Engineer: The target is pyridoxamine 5'-phosphate oxidase: MTITSSGPWPRREIDQFLSSSRIPIRLGCIGGDGFPRVVSVWFRYAEGAFYCASHKDSSLVRMLRDCDRVGFEVATNDPPYHGVRGQGVAEVSEEGGAETLRQLIDNYLGQTNEPLAQWLLSRSDEEVLIRIEVVRFFSWDYRQRMQSIA

The starting minibinder is: QPRLSAFARANMRARLRRLIERIARRNGPSSHAYLAALDSPDVDFEDIFAVIQSRFNMTDEELEELEELEAEFARQLAAANRDLFDDDDDDEDQ

Backbone model:
Amino acid sequence: MTITSSGPWPRREIDQFLSSSRIPIRLGCIGGDGFPRVVSVWFRYAEGAFYCASHKDSSLVRMLRDCDRVGFEVATNDPPYHGVRGQGVAEVSEEGGAETLRQLIDNYLGQTNEPLAQWLLSRSDEEVLIRIEVVRFFSWDYRQRMQSIA
Amino acid sequence: QPRLSAFARANMRARLRRLIERIARRNGPSSHAYLAALDSPDVDFEDIFAVIQSRFNMTDEELEELEELEAEFARQLAAANRDLFDDDDDDEDQ
């Protein structure tokens, strides 16, 4: 099955943007009353899926176990605006959370903020893996329009 | 010229500390290390906002308070950027 996509970016450009991004993903999750809630998390992207880590007792995990349908966005907050939105299906796994958390710390913090990194790692045996398989991508890119106006 | 003033940063740190301390107490005493991480000179508030909801079980009230803090952070950044828009570029609508 092929992930559907729309917008100006071909699939390879979406994959490159997501694979190199340090922008947190914004997940739209269904809350307890059926209202959506937007949650920011770190991610790694590979082969049509996002990989996130979360503490097993977090509100995020509770929501995803109740409803596995998510919306998402990874996009710049500053001009020139560009990014990717979409929809996916989440799976929470009891294995792989600690390794994923370690990879995310390396990607987003590197060698900075060691107290945060050490705290995150100190509970790593309670970490779960969240895999979000992408169903649909939407891209947008205002970089060309904004440059030509200038 | 900084994105946030030293006063605004100190105020935001203090409010986040109080919220996280309350959440962490309910989530177990070993959770207090986030408070030390928040006080780190390397911390970026965006790092905190990006991870905190994946770390804790939070009540609806705590989630609302966190969202209000993030919105306040965003408003303060927008206000700093507005100082850069005193020249008329084009007409705005709405």

Analyst: All structures and shifts in binding here are computed predictions, unconfirmed by measurement.

Engineer: Suppose Ala33 to Gly, Phe49 to Ile, Ala50 to Arg and Arg55 to Tyr were present. Would this become a poorer binder?

Analyst: Yes, a far poorer one is predicted. Originally, binder Ala33 meets target Trp119, Ala50 meets target Pro24, and Arg55 forms a salt bridge with target Glu127. The variant cannot be placed reliably, so contacts cannot single out a cause. The starting design remains the template, the one we build on.

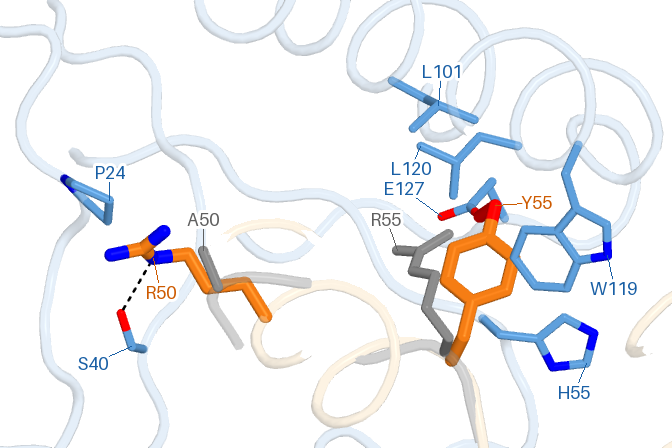
Arg55 to Tyr and Ala50 to Arg, with old side chains gray, new ones orange, and target residues, including Pro24 and Glu127, blue. The close-ups each come from a single predicted structure, whose polar contacts are dashed; the discussion ignores those that don't recur across predictions.

Engineer: Do Ala50 to Ile and Phe56 to Glu make it a weaker binder?

Analyst: Yes, weaker in the prediction, so neither is kept. Ile50 reaches beyond target Pro24 to Ser40, Val41 and Trp42, and position 56 keeps its backbone hydrogen bond to target Ser59. However, binder Arg55 loses its bond to target Ala53. The added bulk may shift the helix, or the lost aromatic ring may matter.

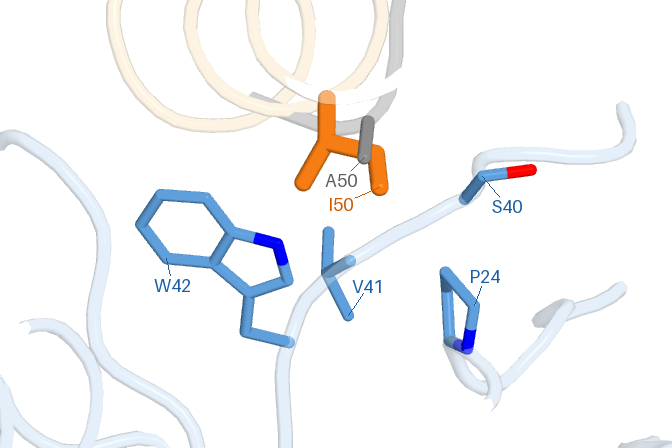
Ala50 to Ile beside target Pro24, Ser40, Val41 and Trp42.

Engineer: Is the Phe56 to Lys variant a stronger binder than the template?

Analyst: No, it is modelled as weaker and dropped. This loop residue still bonds to target Ser59 through its backbone, but binder Arg55 again lets go of target Ala53, and binder Ala37 of target Pro115. Variants with either charge here fare worse, suggesting that the site prefers an uncharged ring.

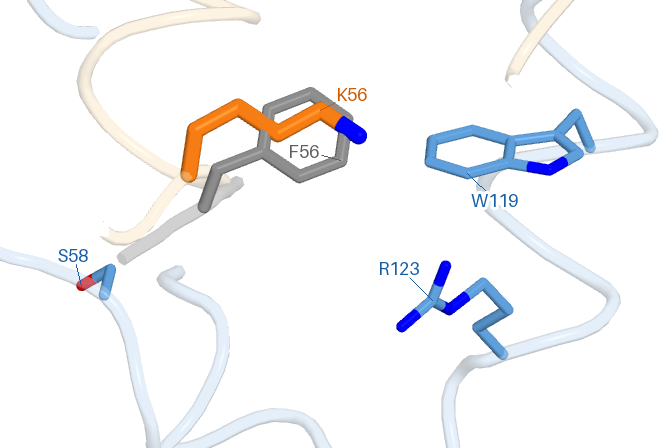
Phe56 to Lys near target Ser58, Trp119 and Arg123.

Engineer: Suppose the binder had Gln53 to His and Ser54 to Thr. Would it bind more poorly?

Analyst: No, better binding is predicted, and this becomes the template. His53 lies against target Val39, as glutamine does. Thr54 preserves the backbone hydrogen bonds to target Ser54 and His55 and adds contact with target Val41. Its extra methyl group plausibly suits that nonpolar neighbour, though neither change is tested alone.

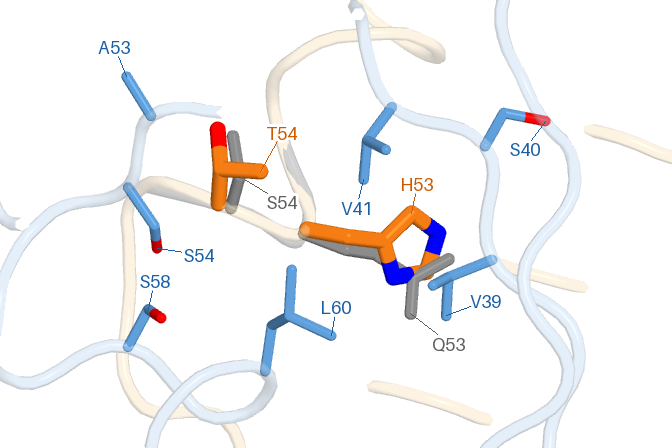
Ser54 to Thr and Gln53 to His beside target Val39, Val41 and Ser54.

Engineer: Do Ala33 to Arg, Ala36 to Arg, Asp42 to Tyr and Ala74 to Leu weaken binding?

Analyst: No, computed binding is stronger, and all four carry forward. Neither arginine finds a lasting partner, and Tyr42 only grazes target Thr112. Leu74, on the fourth helix, gains contact with target Asn77. Binder Glu46 now hydrogen-bonds to that asparagine, and binder Arg3 pairs with target Asp78. A better hold on this target loop may explain the shared gain.

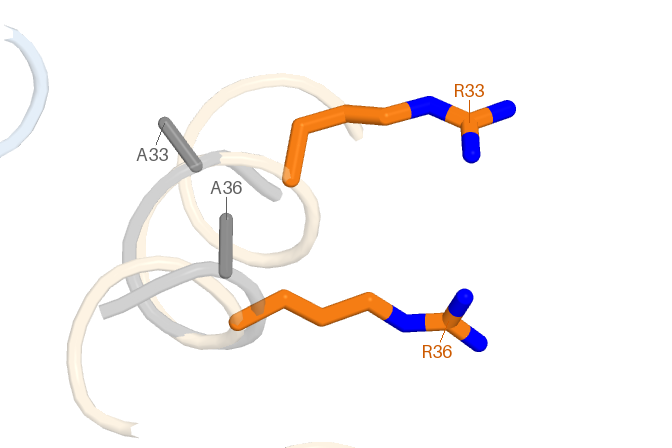
Ala33 to Arg and Ala36 to Arg, with the old binder overlaid on the new pose and no target residue near enough to draw.

Engineer: Is the variant with Arg33 to Glu and Glu70 to Arg stronger than the template?

Analyst: No, it is predicted to be equivalent, so the template stays. Glu33 settles against target Pro115. Position 70 trades a hydrogen bond to target Ser40 for contact with the like-charged target Arg26, and binder Glu67 loses its salt bridge to target Arg37. The new packing may offset the less favorable charges.

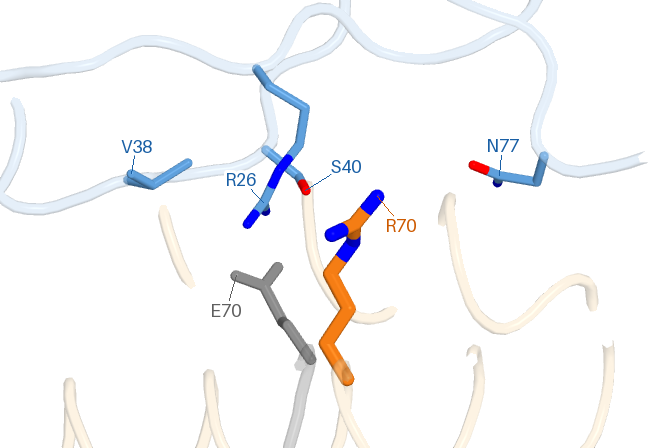
Glu70 to Arg near target Arg26 and Ser40.

Engineer: Suppose Arg33 to Glu came with Asn57 to Asp. Would the binder be poorer?

Analyst: Yes, far poorer by prediction, and both are discarded. Locally things look attractive: Glu33 touches target Trp119, while Asp57 keeps the hydrogen bond to target Ser59 and adds a salt bridge to target Arg62. But binder Arg3 and Glu46 lose their hold on target Asp78, Asn77 and Pro24, which may outweigh the new pairing.

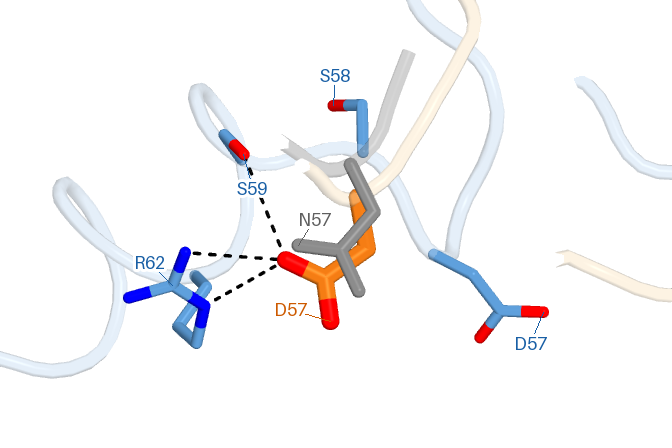
Asn57 to Asp near target Asp57, Ser59 and Arg62.

Engineer: Do Glu64 to Ser and Asp89 to Gly make it a weaker binder?

Analyst: No, expected binding is about unchanged, and neither is adopted. Ser64 hydrogen-bonds to target Arg37, which glutamate only brushes, and position 89 has no lasting partner either way. The new bond may merely replace one with water.

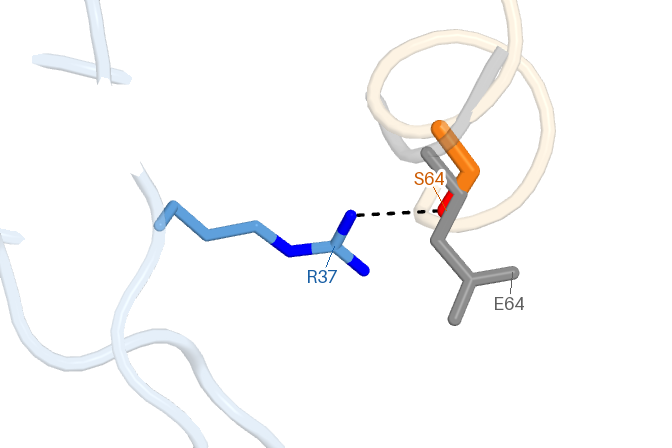
Glu64 to Ser beside target Arg37.

Engineer: Is the variant with binder Ser40 to Ala and Arg55 to Gln stronger than the template?

Analyst: No, it is modelled as equivalent and left aside. Ala40 sits more snugly against target Asn113. Gln55 gives up the salt bridge but hydrogen-bonds to target Glu127 and Arg123, still lying against target Trp119 and Leu120. A neutral polar side chain can apparently stand in for arginine here.

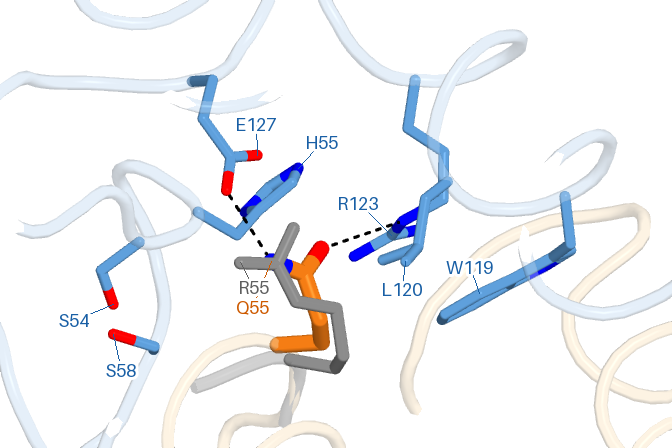
Arg55 to Gln among target Trp119, Leu120, Arg123 and Glu127.

Engineer: Suppose Asp47 to Lys, Ala50 to Ile, His53 to Leu and Asp60 to Lys were present. Would binding be poorer?

Analyst: Yes, the prediction is far poorer, so the template stands. Lys47 loses aspartate's hydrogen bond to target Trp42, Leu53 loses touch with target Ser40, and Ile50 adds bulk without new partners. Position 60 switches its salt bridge from target Arg37 to target Asp33. Binder Arg3 and Glu46 also disengage, and no single change can be blamed.

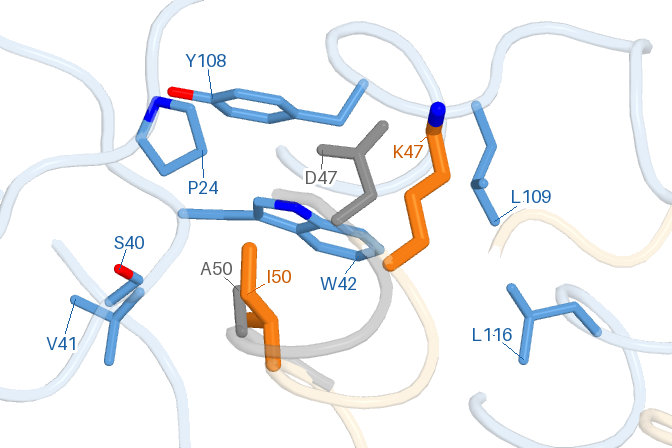
Ala50 to Ile and Asp47 to Lys near target Pro24, Trp42 and Leu109.

Engineer: Do Ala50 to Trp and Thr54 to Asn weaken the binder?

Analyst: Yes, it is predicted to be much weaker, and neither is kept. In the template, Ala50 nestles among target Pro24, Ser40, Val41 and Trp42, and Thr54, a helical turn away, also meets target Val41. Tryptophan may be too large there, but the variant has no dependable bound structure to check.

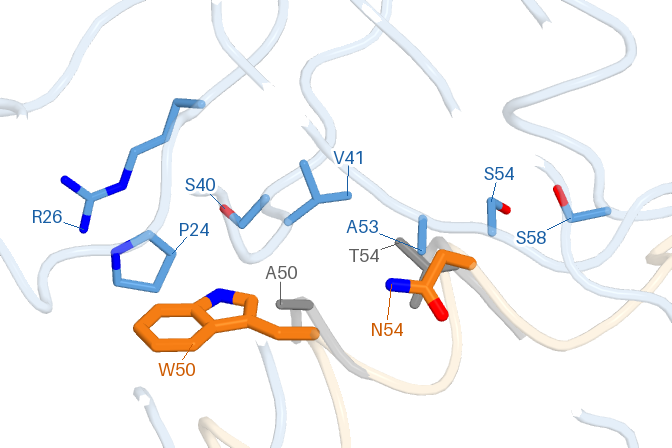
Thr54 to Asn and Ala50 to Trp near target Pro24, Val41 and Ser54.

Engineer: Is the variant with Ala37 to Leu, Glu46 to Arg, Phe49 to Gln and Phe85 to Met a stronger binder?

Analyst: No, computed binding is far weaker, and it is dropped. Positions 37 and 49 keep their partners. Arg46 loses glutamate's hydrogen bond to target Asn77, Met85 leaves target Met146, and binder Ala50 parts from target Pro24 and Ser40. These losses probably add up.

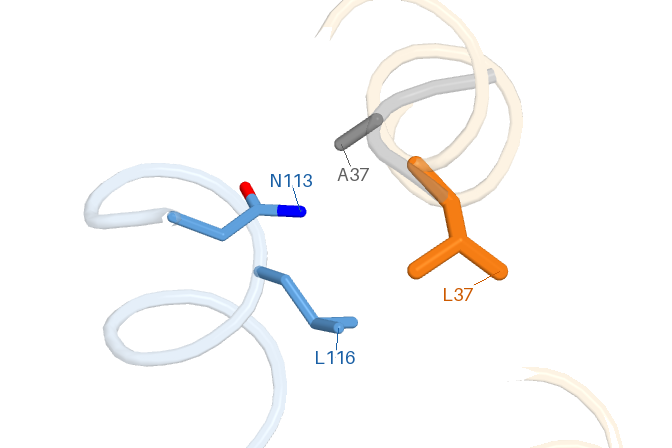
Ala37 to Leu beside target Asn113 and Leu116.

Engineer: Suppose Arg55 to Leu and Asn81 to His were present. Would this be a poorer binder?

Analyst: Yes, a much poorer one is expected, so neither carries forward. Leu55 still rests on target Trp119 and Leu120 but cannot bond to target Glu127 or Ala53. His81 stays against target Pro79 but loses the hydrogen bond to target Asp78. Packing alone seems insufficient at one or both sites.

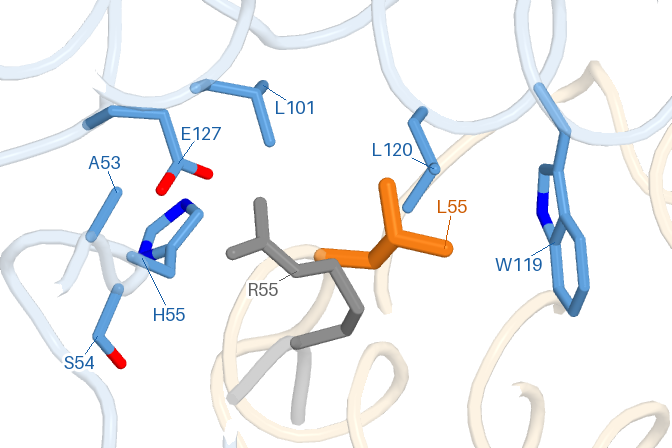
Arg55 to Leu among target Ala53, Trp119, Leu120 and Glu127.

Engineer: Do Pro29 to Val and His53 to Gly make it a weaker binder?

Analyst: No, a stronger one in the prediction, and it becomes the template. Unlike proline, Val29 reaches from its loop to target Trp119, and binder Arg33 joins it. Gly53 gives up most of histidine's contact with target Val39 and Ser40. Covering the large tryptophan ring may be the benefit, though the changes are not separated.

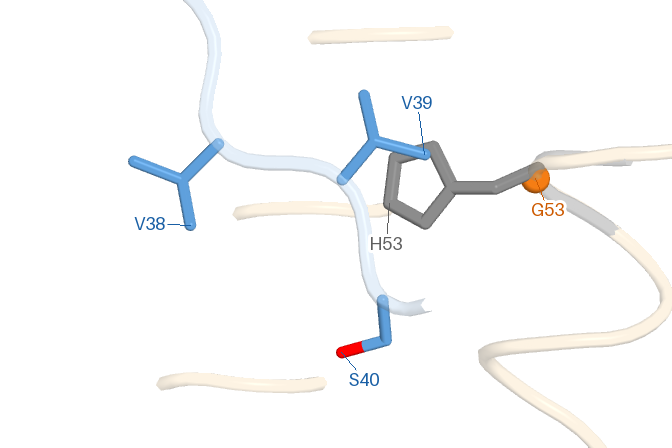
His53 to Gly beside target Val38, Val39 and Ser40.

Engineer: Is the variant with Ala37 to Ser and Leu74 to Met stronger than the template?

Analyst: No, modelled binding is equivalent, and the template stays. Ser37 keeps the backbone bond to target Asn113 and the contact with target Leu116, adding target Pro115. Met74 meets target Asn77 as leucine does, so both seem to fill the existing roles.

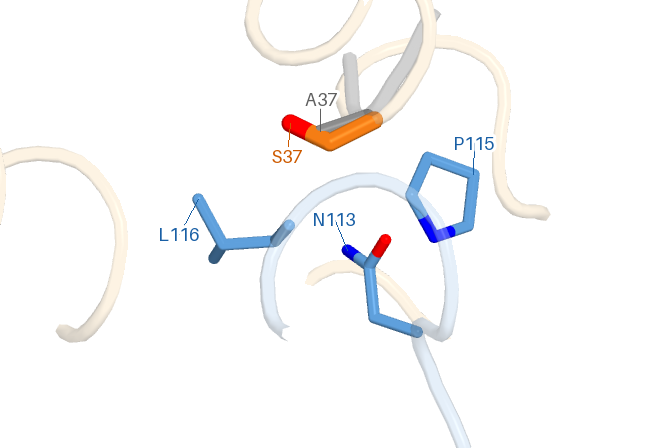
Ala37 to Ser near target Asn113, Pro115 and Leu116.

Engineer: Suppose Ala37 to Gly were present. Would binding be poorer?

Analyst: No, it is predicted to be better, and this becomes the template. Gly37 loses contact with target Leu116 but keeps its backbone bond to target Asn113. Elsewhere, binder Arg33 gains target Gln118, Arg55 gains a backbone bond to target Arg123, and Phe85 reaches target Ile149. Glycine usually destabilizes helices, but here it may let the second helix settle more favorably.

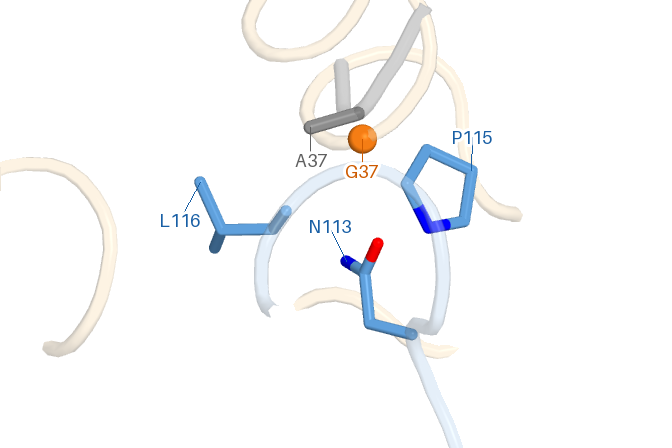
Ala37 to Gly near target Asn113, Pro115 and Leu116.

Engineer: Do Glu70 to Arg and Asn81 to Tyr weaken the binder?

Analyst: No, computed binding is about unchanged, and neither is adopted. Arg70 again swaps target Ser40 for Arg26. Binder Tyr81 keeps target Pro79 but loses the hydrogen bond to target Asp78. That bond therefore looks dispensable, which points toward Leu55 as the trouble in its earlier pairing with His81.

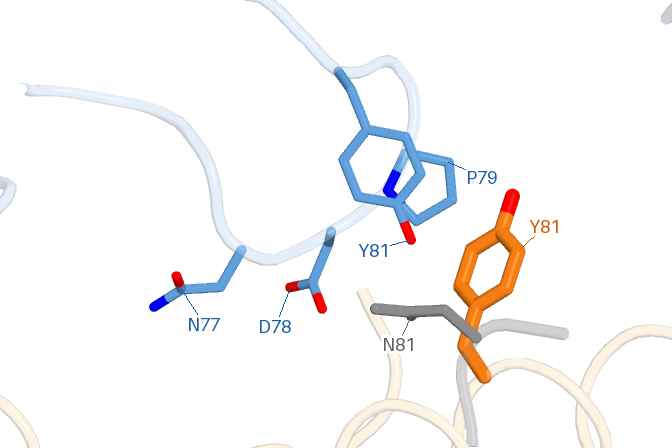
Asn81 to Tyr near target Asn77, Asp78 and Pro79.

Engineer: Is the variant with Leu77 to Glu and Phe85 to His a stronger binder than the template?

Analyst: No, weaker by prediction, so it is dropped. Binder Leu77 leans on target Asn77, and Phe85 on target Pro79, Met146 and Ile149. Neither replacement holds a lasting contact, probably because polar side chains gain less from leaving water.

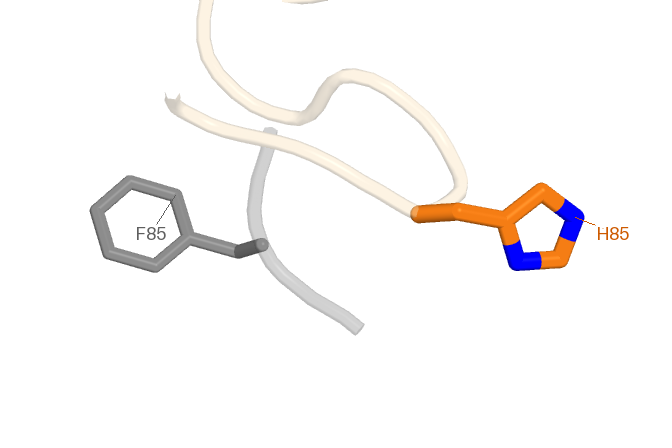
Phe85 to His, with the old binder overlaid on the new pose and no target residue near enough to draw.

Engineer: Which design is best overall?

Analyst: The template that includes Ala37 to Gly, predicted to bind far better than the start: QPRLSAFARANMRARLRRLIERIARRNGVSSHRYLRGLDSPYVDFEDIFAVIGTRFNMTDEELEELEELEAEFLRQLAAANRDLFDDDDDDEDQ

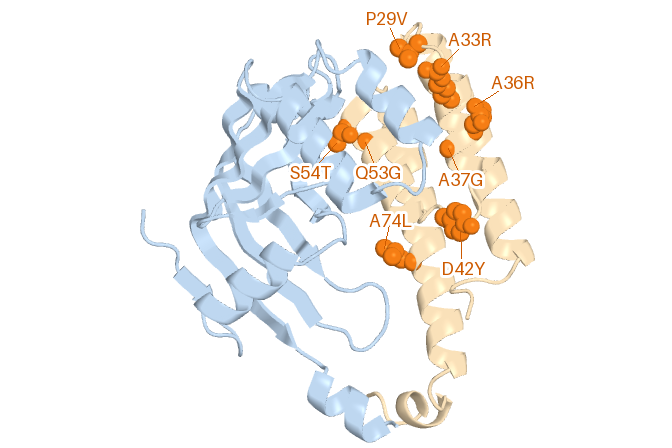
The final complex, with the target pale blue, the binder pale orange, and side chains differing from the start as orange spheres.

Engineer: What does this target want from a binder?

Analyst: The predictions favor a close-fitting third helix: Asp47 bonding to target Trp42, a small Ala50, Thr54 against target Val41, and a long hydrogen-bond donor at 55 facing target Glu127. They favor Val29 and aromatic Phe56 around target Trp119, glycine at binder position 37, and nonpolar side chains at 74, 77 and 85 along the target's Asn77 to Pro79 loop, which binder Glu46 also engages.

They disfavor charge at binder position 56. On the less certain evidence of combined changes, they also disfavor bulk at 50, positive charge at 46 or 47, leucine or tyrosine at 55, and polar replacements at 77 and 85.